Reading an antibody interface with a DUF3194 protein

The starting design is an antibody Fv whose heavy chain (HC) and light chain (LC) sit across two helices and neighbouring loops of its target, a DUF3194 domain-containing protein from Bacteroidota. All structures and outcomes here are computed predictions, and none was measured in an experiment.

Target sequence: MFSIKTITPVSAETLFSSLKTEFADYVNSRLGSNLAVEFAHVQDIINISFAEVIGVTTFTITVTGDELTLTHAPGGAEHNTALLEQHLTDFLNEKVS

Starting design: VH: EVQLLESGGGLVQPGGSLRLSCAASGFTFSKYSMHWVRQAPGKGLEWVSSIGSDGSKSYYNYKVKGRFTISRDNSKNTLYLQMNSLRAEDTAVYYCARWSVNGIQIWGQGTMVTVSS VL: DIQMTQSPSSVSASVGDRVTITCRASQGISTGLAWYQQKPGKAPKLLIYAADNLHSGVPSRFSGSGSGTDFTLTISSLQPEDFATYYCQQYYELPFTFGQGTRLEIK

Predicted starting complex, target first:
């Protein structure tokens, strides 16, 4: 579990828009890849999946006023998600700090 | 059996061109990003170029950008490296490599490129 | 660019010895670090990924540790087939870069 405290409140809707438009290029340009990244947004919750690699929801972001909380589901045995998580947290820090 | 088999290496003069090929078998080629990594004789390993799984995004080491072009044909399970304006410092064994988020898991056996007068 | 520095450049050891090879990144790479083994005339083989995960089929005498900038490959009891050159590689971000290699020789 990872949490970011923001200086000003952040809406899940605004964060979802940034993730949807920017994060795939952000991570792929750093890894030299073309991973398909899928996003779902319901109220204060954003789900992120790496479809061709893991095949299920990989990370969940919960937005509560001035705090973002990142959690993840256990990955498959063949695919370590730590690298993807690090790039996601770096992206989030850049967006809300 | 998962295999990567490089071909197209050889001797070429400075300023010349060469096209490397890498035939993939034993896995679903179109699902993986692919890389070229080179090793000069007696030296270490150097990343050259990467291409995304559908071929829409390509990335280059600054030393080769503008001279080398990576491409792939998913219908033929083949990765390519077009090398133009070759220089002596491009002399190396070129490895085809299958990438995942867990590093390079599969390497080819390499093909030797020698750039010499 | 993230530079990877291996230490030592070479090591001379006997069968049964414990060997430790270190790798230092010029900036933080989290756990985006792999170790490869290469024998003369052969392609590299993956040993360790994500700093400490053993690749399938690699003997358990190999282990990795570290995070951030300082990483270690350990061979707990050397076997005759372990004499090779070892490379670390960061894959945290492009350009991917390799250490200069550590040659492990029979004493």

Numbering runs sequentially along each chain, not by an antibody scheme. Binder residues carry HC or LC, and residues without either belong to the target.

HC Tyr59 and LC Leu94 hydrogen-bond to the target's backbone where one helix runs into the loop from Gly32 to Asn34. Nearby, HC Lys57 forms a salt bridge with Asp25. On the other helix, LC Tyr91 and LC Tyr92 cover Leu83, while HC Val101 rests against Leu84. Each mutant is made from, and compared with, the best design so far, called the incumbent.

1. What happens with HC Ser33Arg and HC Tyr59Gly? The serine lies against target Ser33, and the tyrosine hydrogen-bonds to the backbone of Asn28 and Ser33 while covering Ser29 and Gly32. The pair is predicted to impair binding severely. No reliable placement emerges, perhaps because glycine removes an anchor, arginine crowds the loop, or both.

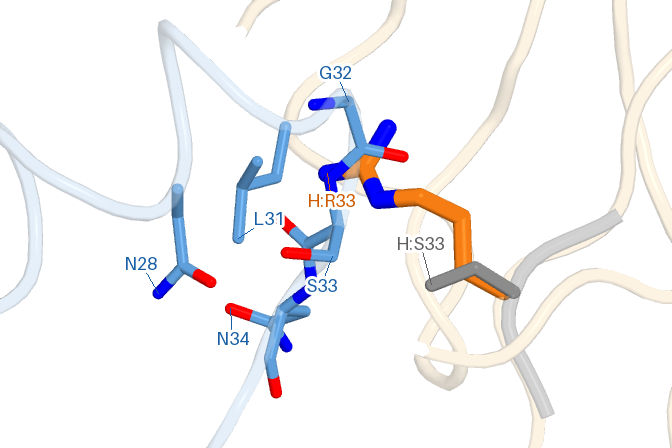
HC Ser33Arg overlaid on the earlier pose near target Asn28 and Leu31 to Asn34, with the old side chain gray, the new orange and the target blue. Dashes in these pictures mark polar contacts in a single prediction; the text counts only contacts that most of the models share.

2. Is there room for HC Gly52His and LC Gly32Thr? The first glycine grazes Ser33 and Asn34, the second Leu83. Predicted binding stays about level. Histidine bonds to the Ser33 backbone and threonine meets Leu83, but HC Lys57 loses its salt bridge and HC Tyr59 its backbone bonds, so gains and losses may cancel.

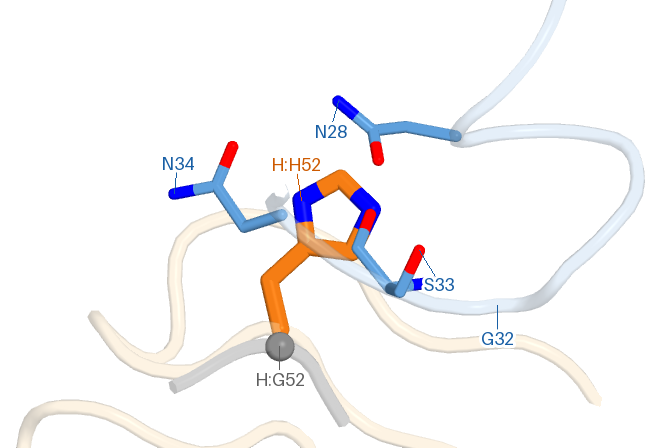
HC Gly52His beside target Asn28, Gly32, Ser33 and Asn34.

3. How do LC Tyr49Lys and LC Tyr92Gln fare? The first tyrosine, in the framework, skims Asn80; the second, in CDR-L3, spans Leu83, Gln86 and His87 and hydrogen-bonds to Asp90. The modelled interaction gets weaker. Lysine finds no lasting partner and glutamine keeps only the backbone bond to His87, suggesting that the ring's coverage of this helix matters.

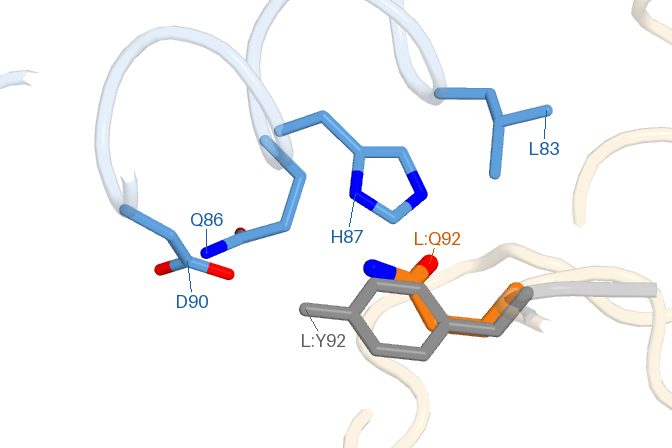
LC Tyr92Gln with target Leu83, Gln86, His87 and Asp90.

4. What about HC Gly52Ser with HC Tyr59Met, both in CDR-H2? The glycine brushes the target loop, whose backbone the tyrosine holds. This mutant is predicted to diminish binding sharply, and its position on the target is uncertain. Methionine has neither ring nor hydroxyl, a plausible cause, though the serine may contribute.

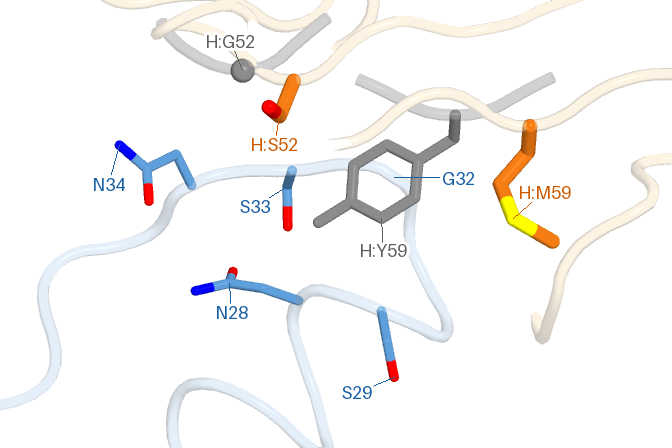
HC Tyr59Met and HC Gly52Ser near target Asn28, Ser29 and Gly32 to Asn34.

5. What follows from HC Asp54Thr and HC Asn102Tyr? The aspartate hydrogen-bonds to Asn34, and the asparagine, in CDR-H3, leans on Asn80. The modelled interaction is essentially unchanged. Threonine preserves the bond, so a charge seems unnecessary there, and tyrosine reaches His79 as well as Asn80 without evident benefit.

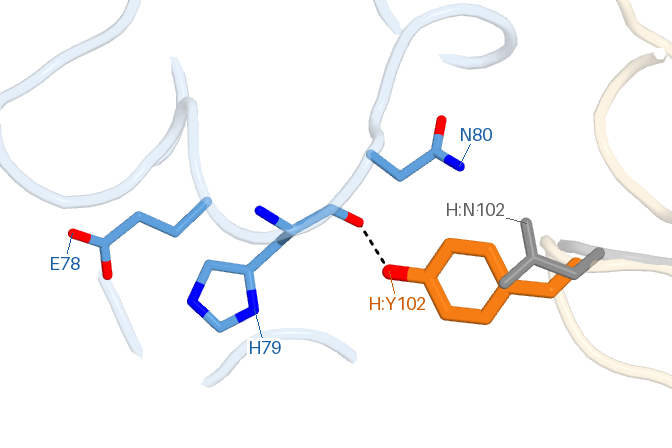
HC Asn102Tyr beside target Glu78, His79 and Asn80.

6. What do HC Lys31Asp and HC Ile51Gln do? The old residues make only glancing contact, with Glu52 and Gly32 respectively. Predicted binding holds steady. Aspartate has no regular contact, glutamine remains marginal, and HC Ser50 gains a bond to the Gly32 backbone. Both changed side chains probably lie outside the main interface.

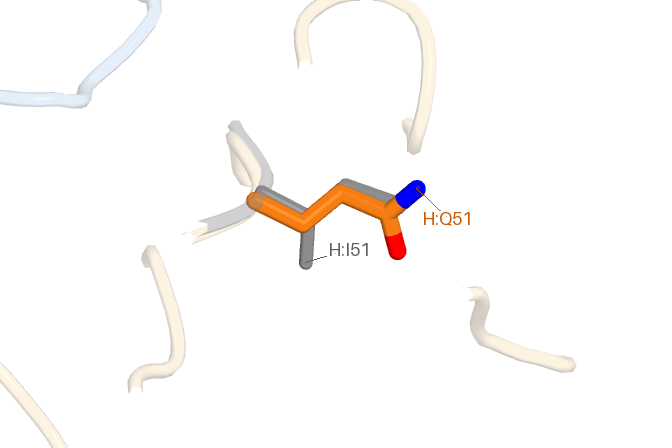
HC Ile51Gln, with no target residue near enough to draw.

7. How does the design respond to HC Asp54Ser and LC Leu94Glu? The aspartate bonds to Asn34; the leucine nestles against Leu31 and Gly32, its backbone bonded to that of Arg30. The modelled interaction gets much weaker, with no dependable pose. Since threonine was tolerated at HC position 54, a charge beside hydrophobic Leu31 is the likelier cause.

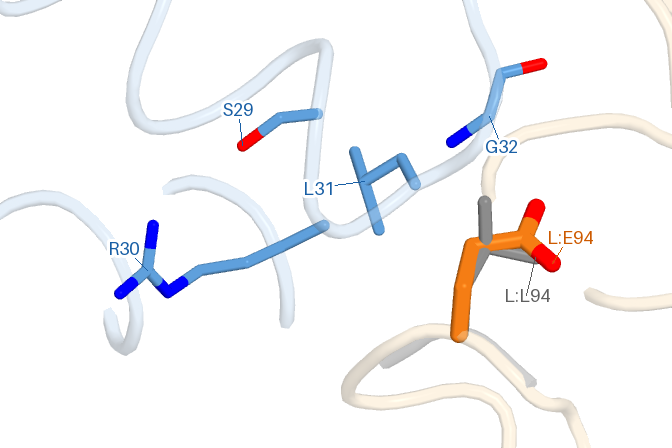
LC Leu94Glu with target Ser29 to Gly32.

8. What comes of HC Asp54Asn and LC Phe96Trp? The aspartate partners Asn34, and the phenylalanine presses on Leu31. Together the changes are predicted to impair binding. Asparagine retains the hydrogen bond, but tryptophan hardly meets Leu31, so the larger ring may fit poorly despite being hydrophobic.

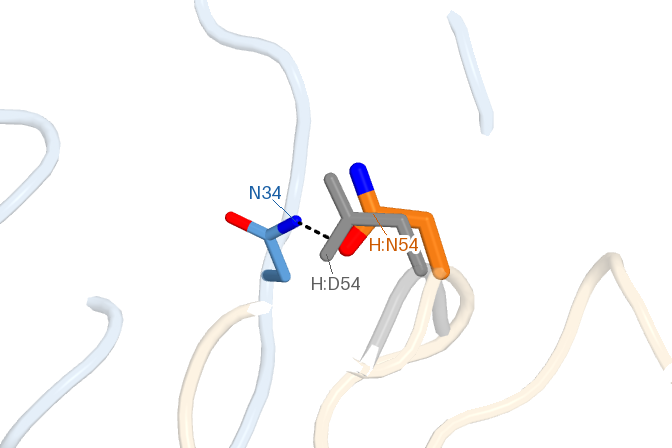
HC Asp54Asn beside target Asn34.

9. What is the effect of HC Ser53Asn and LC Ser30Tyr? The first serine just reaches Asn34, and the second, in CDR-L1, rests on Gln86. This mutant is predicted to improve binding and becomes the incumbent. Asparagine hydrogen-bonds to Asn34, tyrosine keeps Gln86 and adds a bond to Asp90, and HC Lys31 and HC Tyr32 settle against Val53. Longer polar side chains may bridge gaps that serine cannot, though neither change can be credited alone.

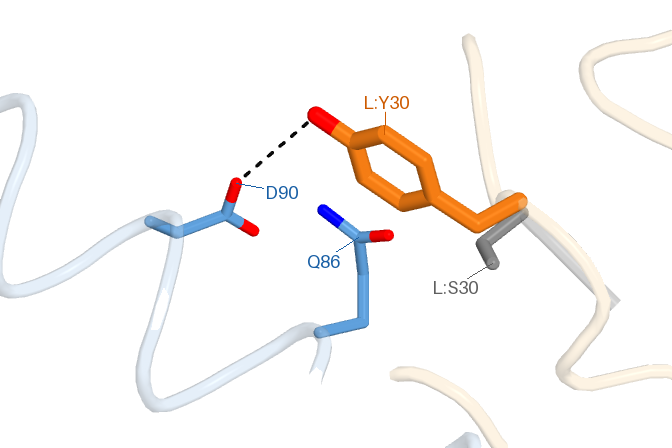
LC Ser30Tyr with target Gln86 and Asp90.

10. Where do HC Tyr59Leu and LC Phe96Trp lead? The tyrosine bonds to the backbone of Asn28 and Ser33, and the phenylalanine contacts Leu31. They are predicted to diminish binding greatly, leaving no trustworthy pose. Leucine cannot supply those side-chain bonds, and the tryptophan appeared in an earlier setback, so both are suspect.

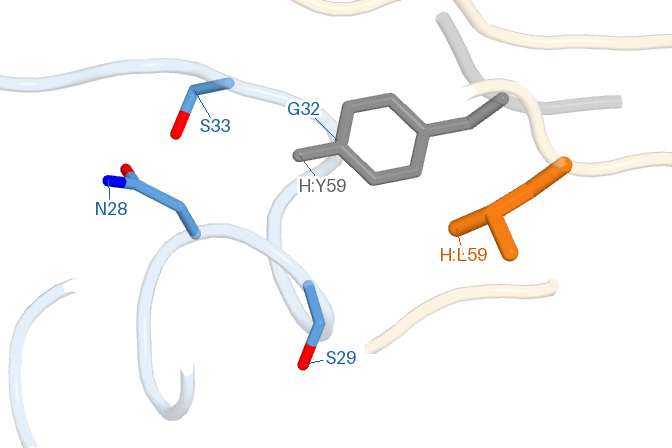
HC Tyr59Leu near target Asn28, Ser29, Gly32 and Ser33.

11. What if HC Trp99His accompanies the reversal LC Tyr30Ser? The tryptophan touches Leu31 and Ser33, the tyrosine Gln86 and Asp90. Predicted binding scarcely moves, and the incumbent stays. Histidine keeps both contacts, while serine keeps only Gln86. A new bond from HC Ser33 to the Asn34 backbone may help offset the loss.

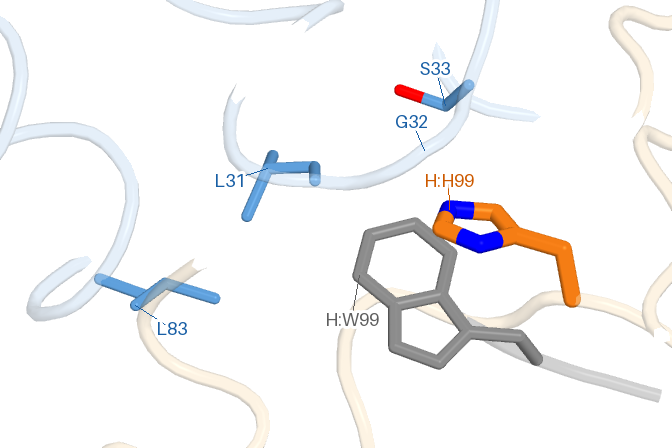
HC Trp99His among target Leu31, Gly32, Ser33 and Leu83.

12. How do HC Gly103Glu and LC Gly32Ala play out? Neither glycine has a persistent target contact in the incumbent. The modelled interaction gets stronger, and both changes are carried forward. Glutamate finds no stable partner, alanine merely brushes Leu83, and the Val53 contacts and HC Asn53 bond gained earlier disappear. The contacts do not explain this result; replacing flexible glycines might steady the loops.

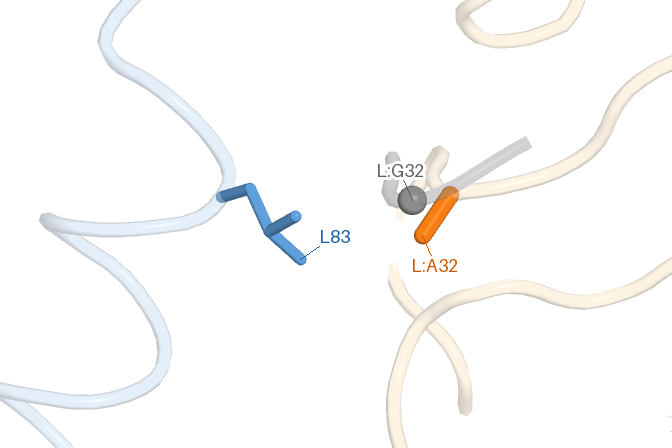
LC Gly32Ala beside target Leu83.

13. What results from HC Val101Ile and LC Tyr91His? The valine sits on Leu83 and Leu84, the tyrosine on Leu83. The combination is predicted to impair binding. Isoleucine shifts to Leu35 and Leu84, and histidine only skims Leu31 and Leu83. Poorer coverage of hydrophobic Leu83 is a reasonable explanation.

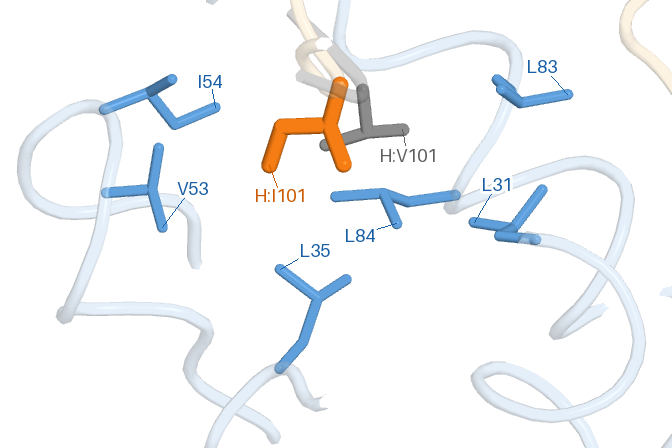
HC Val101Ile with target residues including Leu35, Leu83 and Leu84.

14. How does HC Asn102Leu pair with LC Tyr30Ser? The asparagine lightly touches Val53, Ile54 and Asn80; the tyrosine lies along Gln86 and bonds to Asp90. Here the modelled interaction gets weaker. Leucine packs against Val53 and Ile54, and serine bonds to Gln86 but misses Asp90. That loss may matter, although the same reversal was tolerated in mutant 11, so the cause remains open.

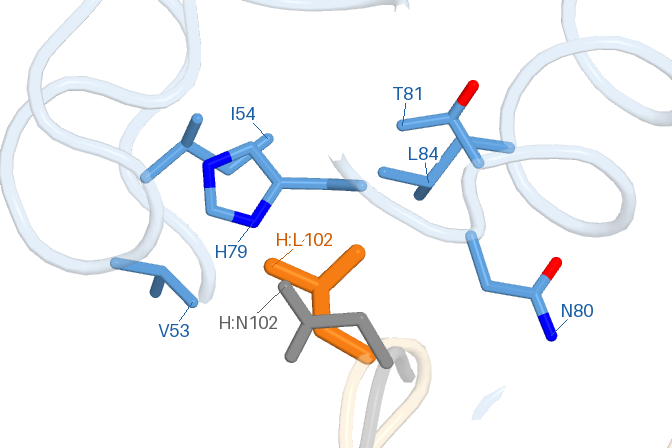
HC Asn102Leu near target Val53, Ile54, Asn80 and Leu84.

15. What happens with HC Asn102Trp and LC Leu94Tyr? The asparagine sits loosely by Val53, Ile54 and Asn80, and the leucine fits against Leu31 and Gly32. This pair is predicted to diminish binding steeply. Tryptophan reaches Leu35, Phe50, Val53 and Leu84, and tyrosine keeps the leucine's contacts, yet HC Ser33, HC Ser50 and HC Ser56 lose contacts with the target loop. Added bulk may shift the antibody off that loop.

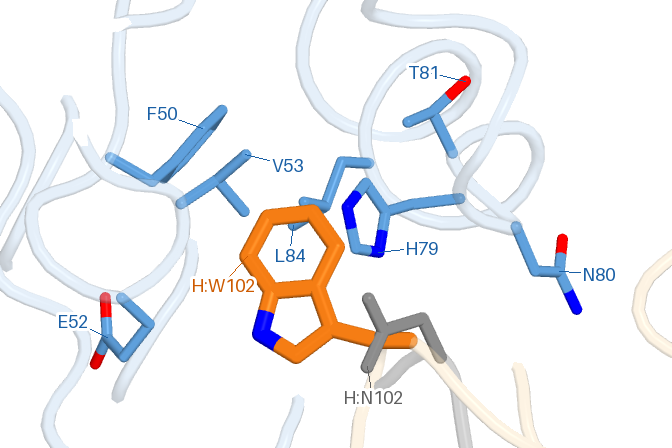
HC Asn102Trp near target Phe50, Val53, Asn80 and Leu84.

16. What about HC Ser33Tyr with LC Leu94Ile? The serine meets target Ser33, and the leucine Leu31 and Gly32. The modelled interaction becomes far weaker. Tyrosine touches Ser33 and Leu35; isoleucine keeps Gly32 and the Arg30 backbone bond but loses Leu31, and HC Ser50 leaves Gly32. Either the large ring or isoleucine's branching near the backbone could disturb the fit.

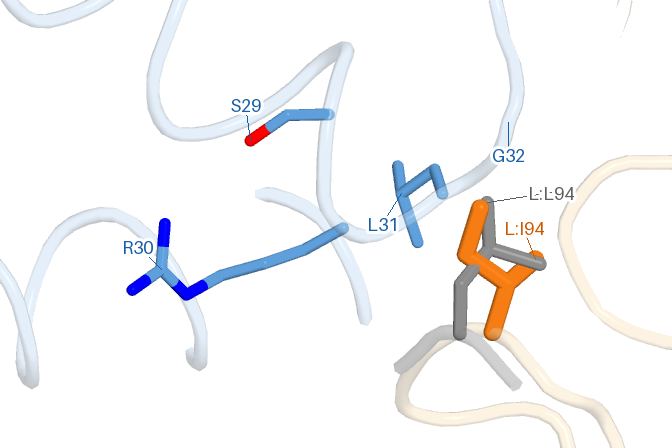
LC Leu94Ile beside target Ser29 to Gly32.

17. How does HC Asn102Trp behave alongside HC Asp54Asn? The old asparagine grazes Val53, Ile54 and Asn80, and the aspartate bonds to Asn34. Predicted binding is about the same, so neither change is kept. The Asn34 bond survives, and tryptophan contacts Phe50, Val53 and Leu84. Its tolerance here points toward LC Leu94Tyr as the main problem in mutant 15.

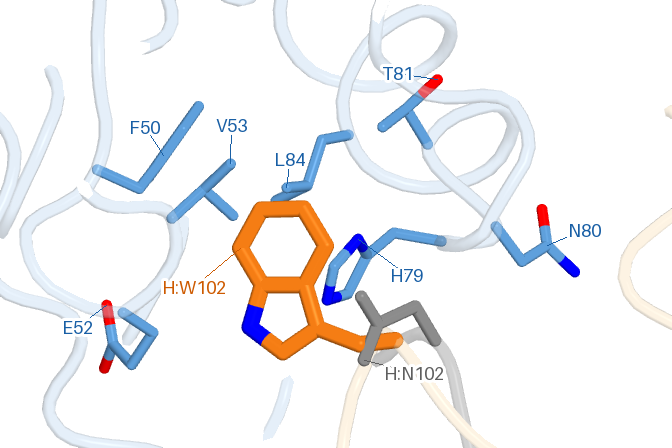
HC Asn102Trp with target Phe50, Val53, His79 and Leu84.

18. What do HC Val101Ser and LC Glu93Asn bring? The valine covers Leu83 and Leu84, and the glutamate lies against Arg30. The mutant is predicted to impair binding. Asparagine still meets Arg30, but serine leaves both leucines and only brushes Asn80. Lost hydrophobic packing seems the likeliest reason, though removing a negative charge near Arg30 could contribute.

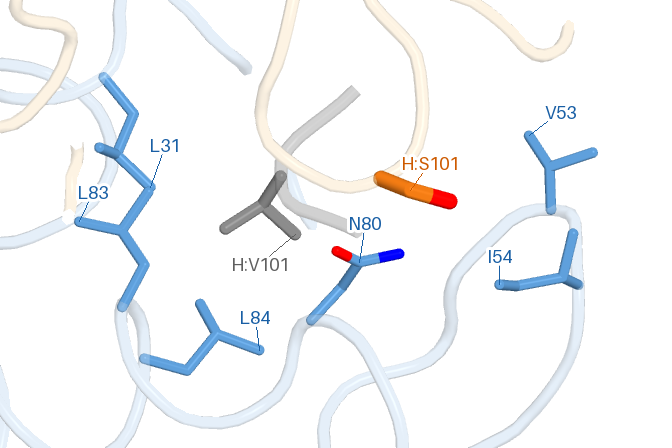
HC Val101Ser near target Asn80, Leu83 and Leu84.

The best design overall is mutant 12, which carries HC Ser53Asn, HC Gly103Glu, LC Ser30Tyr and LC Gly32Ala. Together these are predicted to boost binding greatly over the start, with moderate confidence in the modelled interface.

Final design: VH: EVQLLESGGGLVQPGGSLRLSCAASGFTFSKYSMHWVRQAPGKGLEWVSSIGNDGSKSYYNYKVKGRFTISRDNSKNTLYLQMNSLRAEDTAVYYCARWSVNEIQIWGQGTMVTVSS VL: DIQMTQSPSSVSASVGDRVTITCRASQGIYTALAWYQQKPGKAPKLLIYAADNLHSGVPSRFSGSGSGTDFTLTISSLQPEDFATYYCQQYYELPFTFGQGTRLEIK

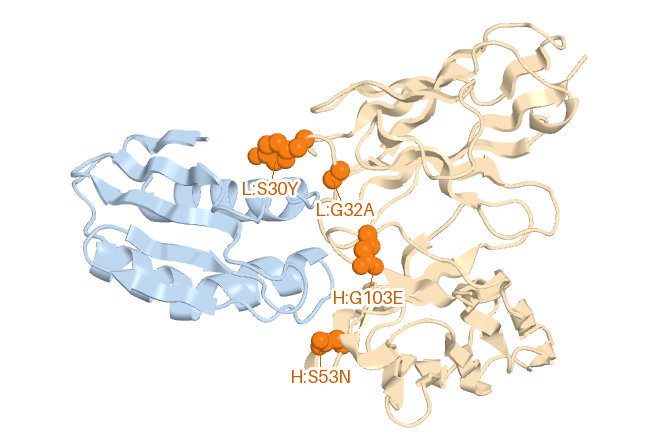
The whole final complex, with the target pale blue, the binder pale orange and side chains that differ from the start as orange spheres.

Along the target stretch from Asn28 to Asn34, the predictions favor a close fit: tyrosine at HC 59 to bond to the backbone, a small residue at HC 33, and leucine at LC 94 and phenylalanine at LC 96 against Leu31. HC 54 suits a hydrogen-bonding partner for Asn34, charged or neutral, while HC Lys57 pairs with Asp25.

On the other helix, they favor hydrophobic cover of Leu83 and Leu84 from HC Val101, LC Tyr91 and LC Tyr92, with the tyrosines at LC 92 and LC 30 reaching Asp90. Glutamate at HC 103 and alanine at LC 32 are favored as a pair, despite little direct contact. HC 102 accepts large rings without a clear gain.

Because the changes came in pairs, individual blame is inferred. Still, the predictions argue against replacing HC Tyr59 or LC Leu94, enlarging HC Ser33 or LC Phe96, and putting smaller polar side chains in place of those that cover Leu83 and Leu84.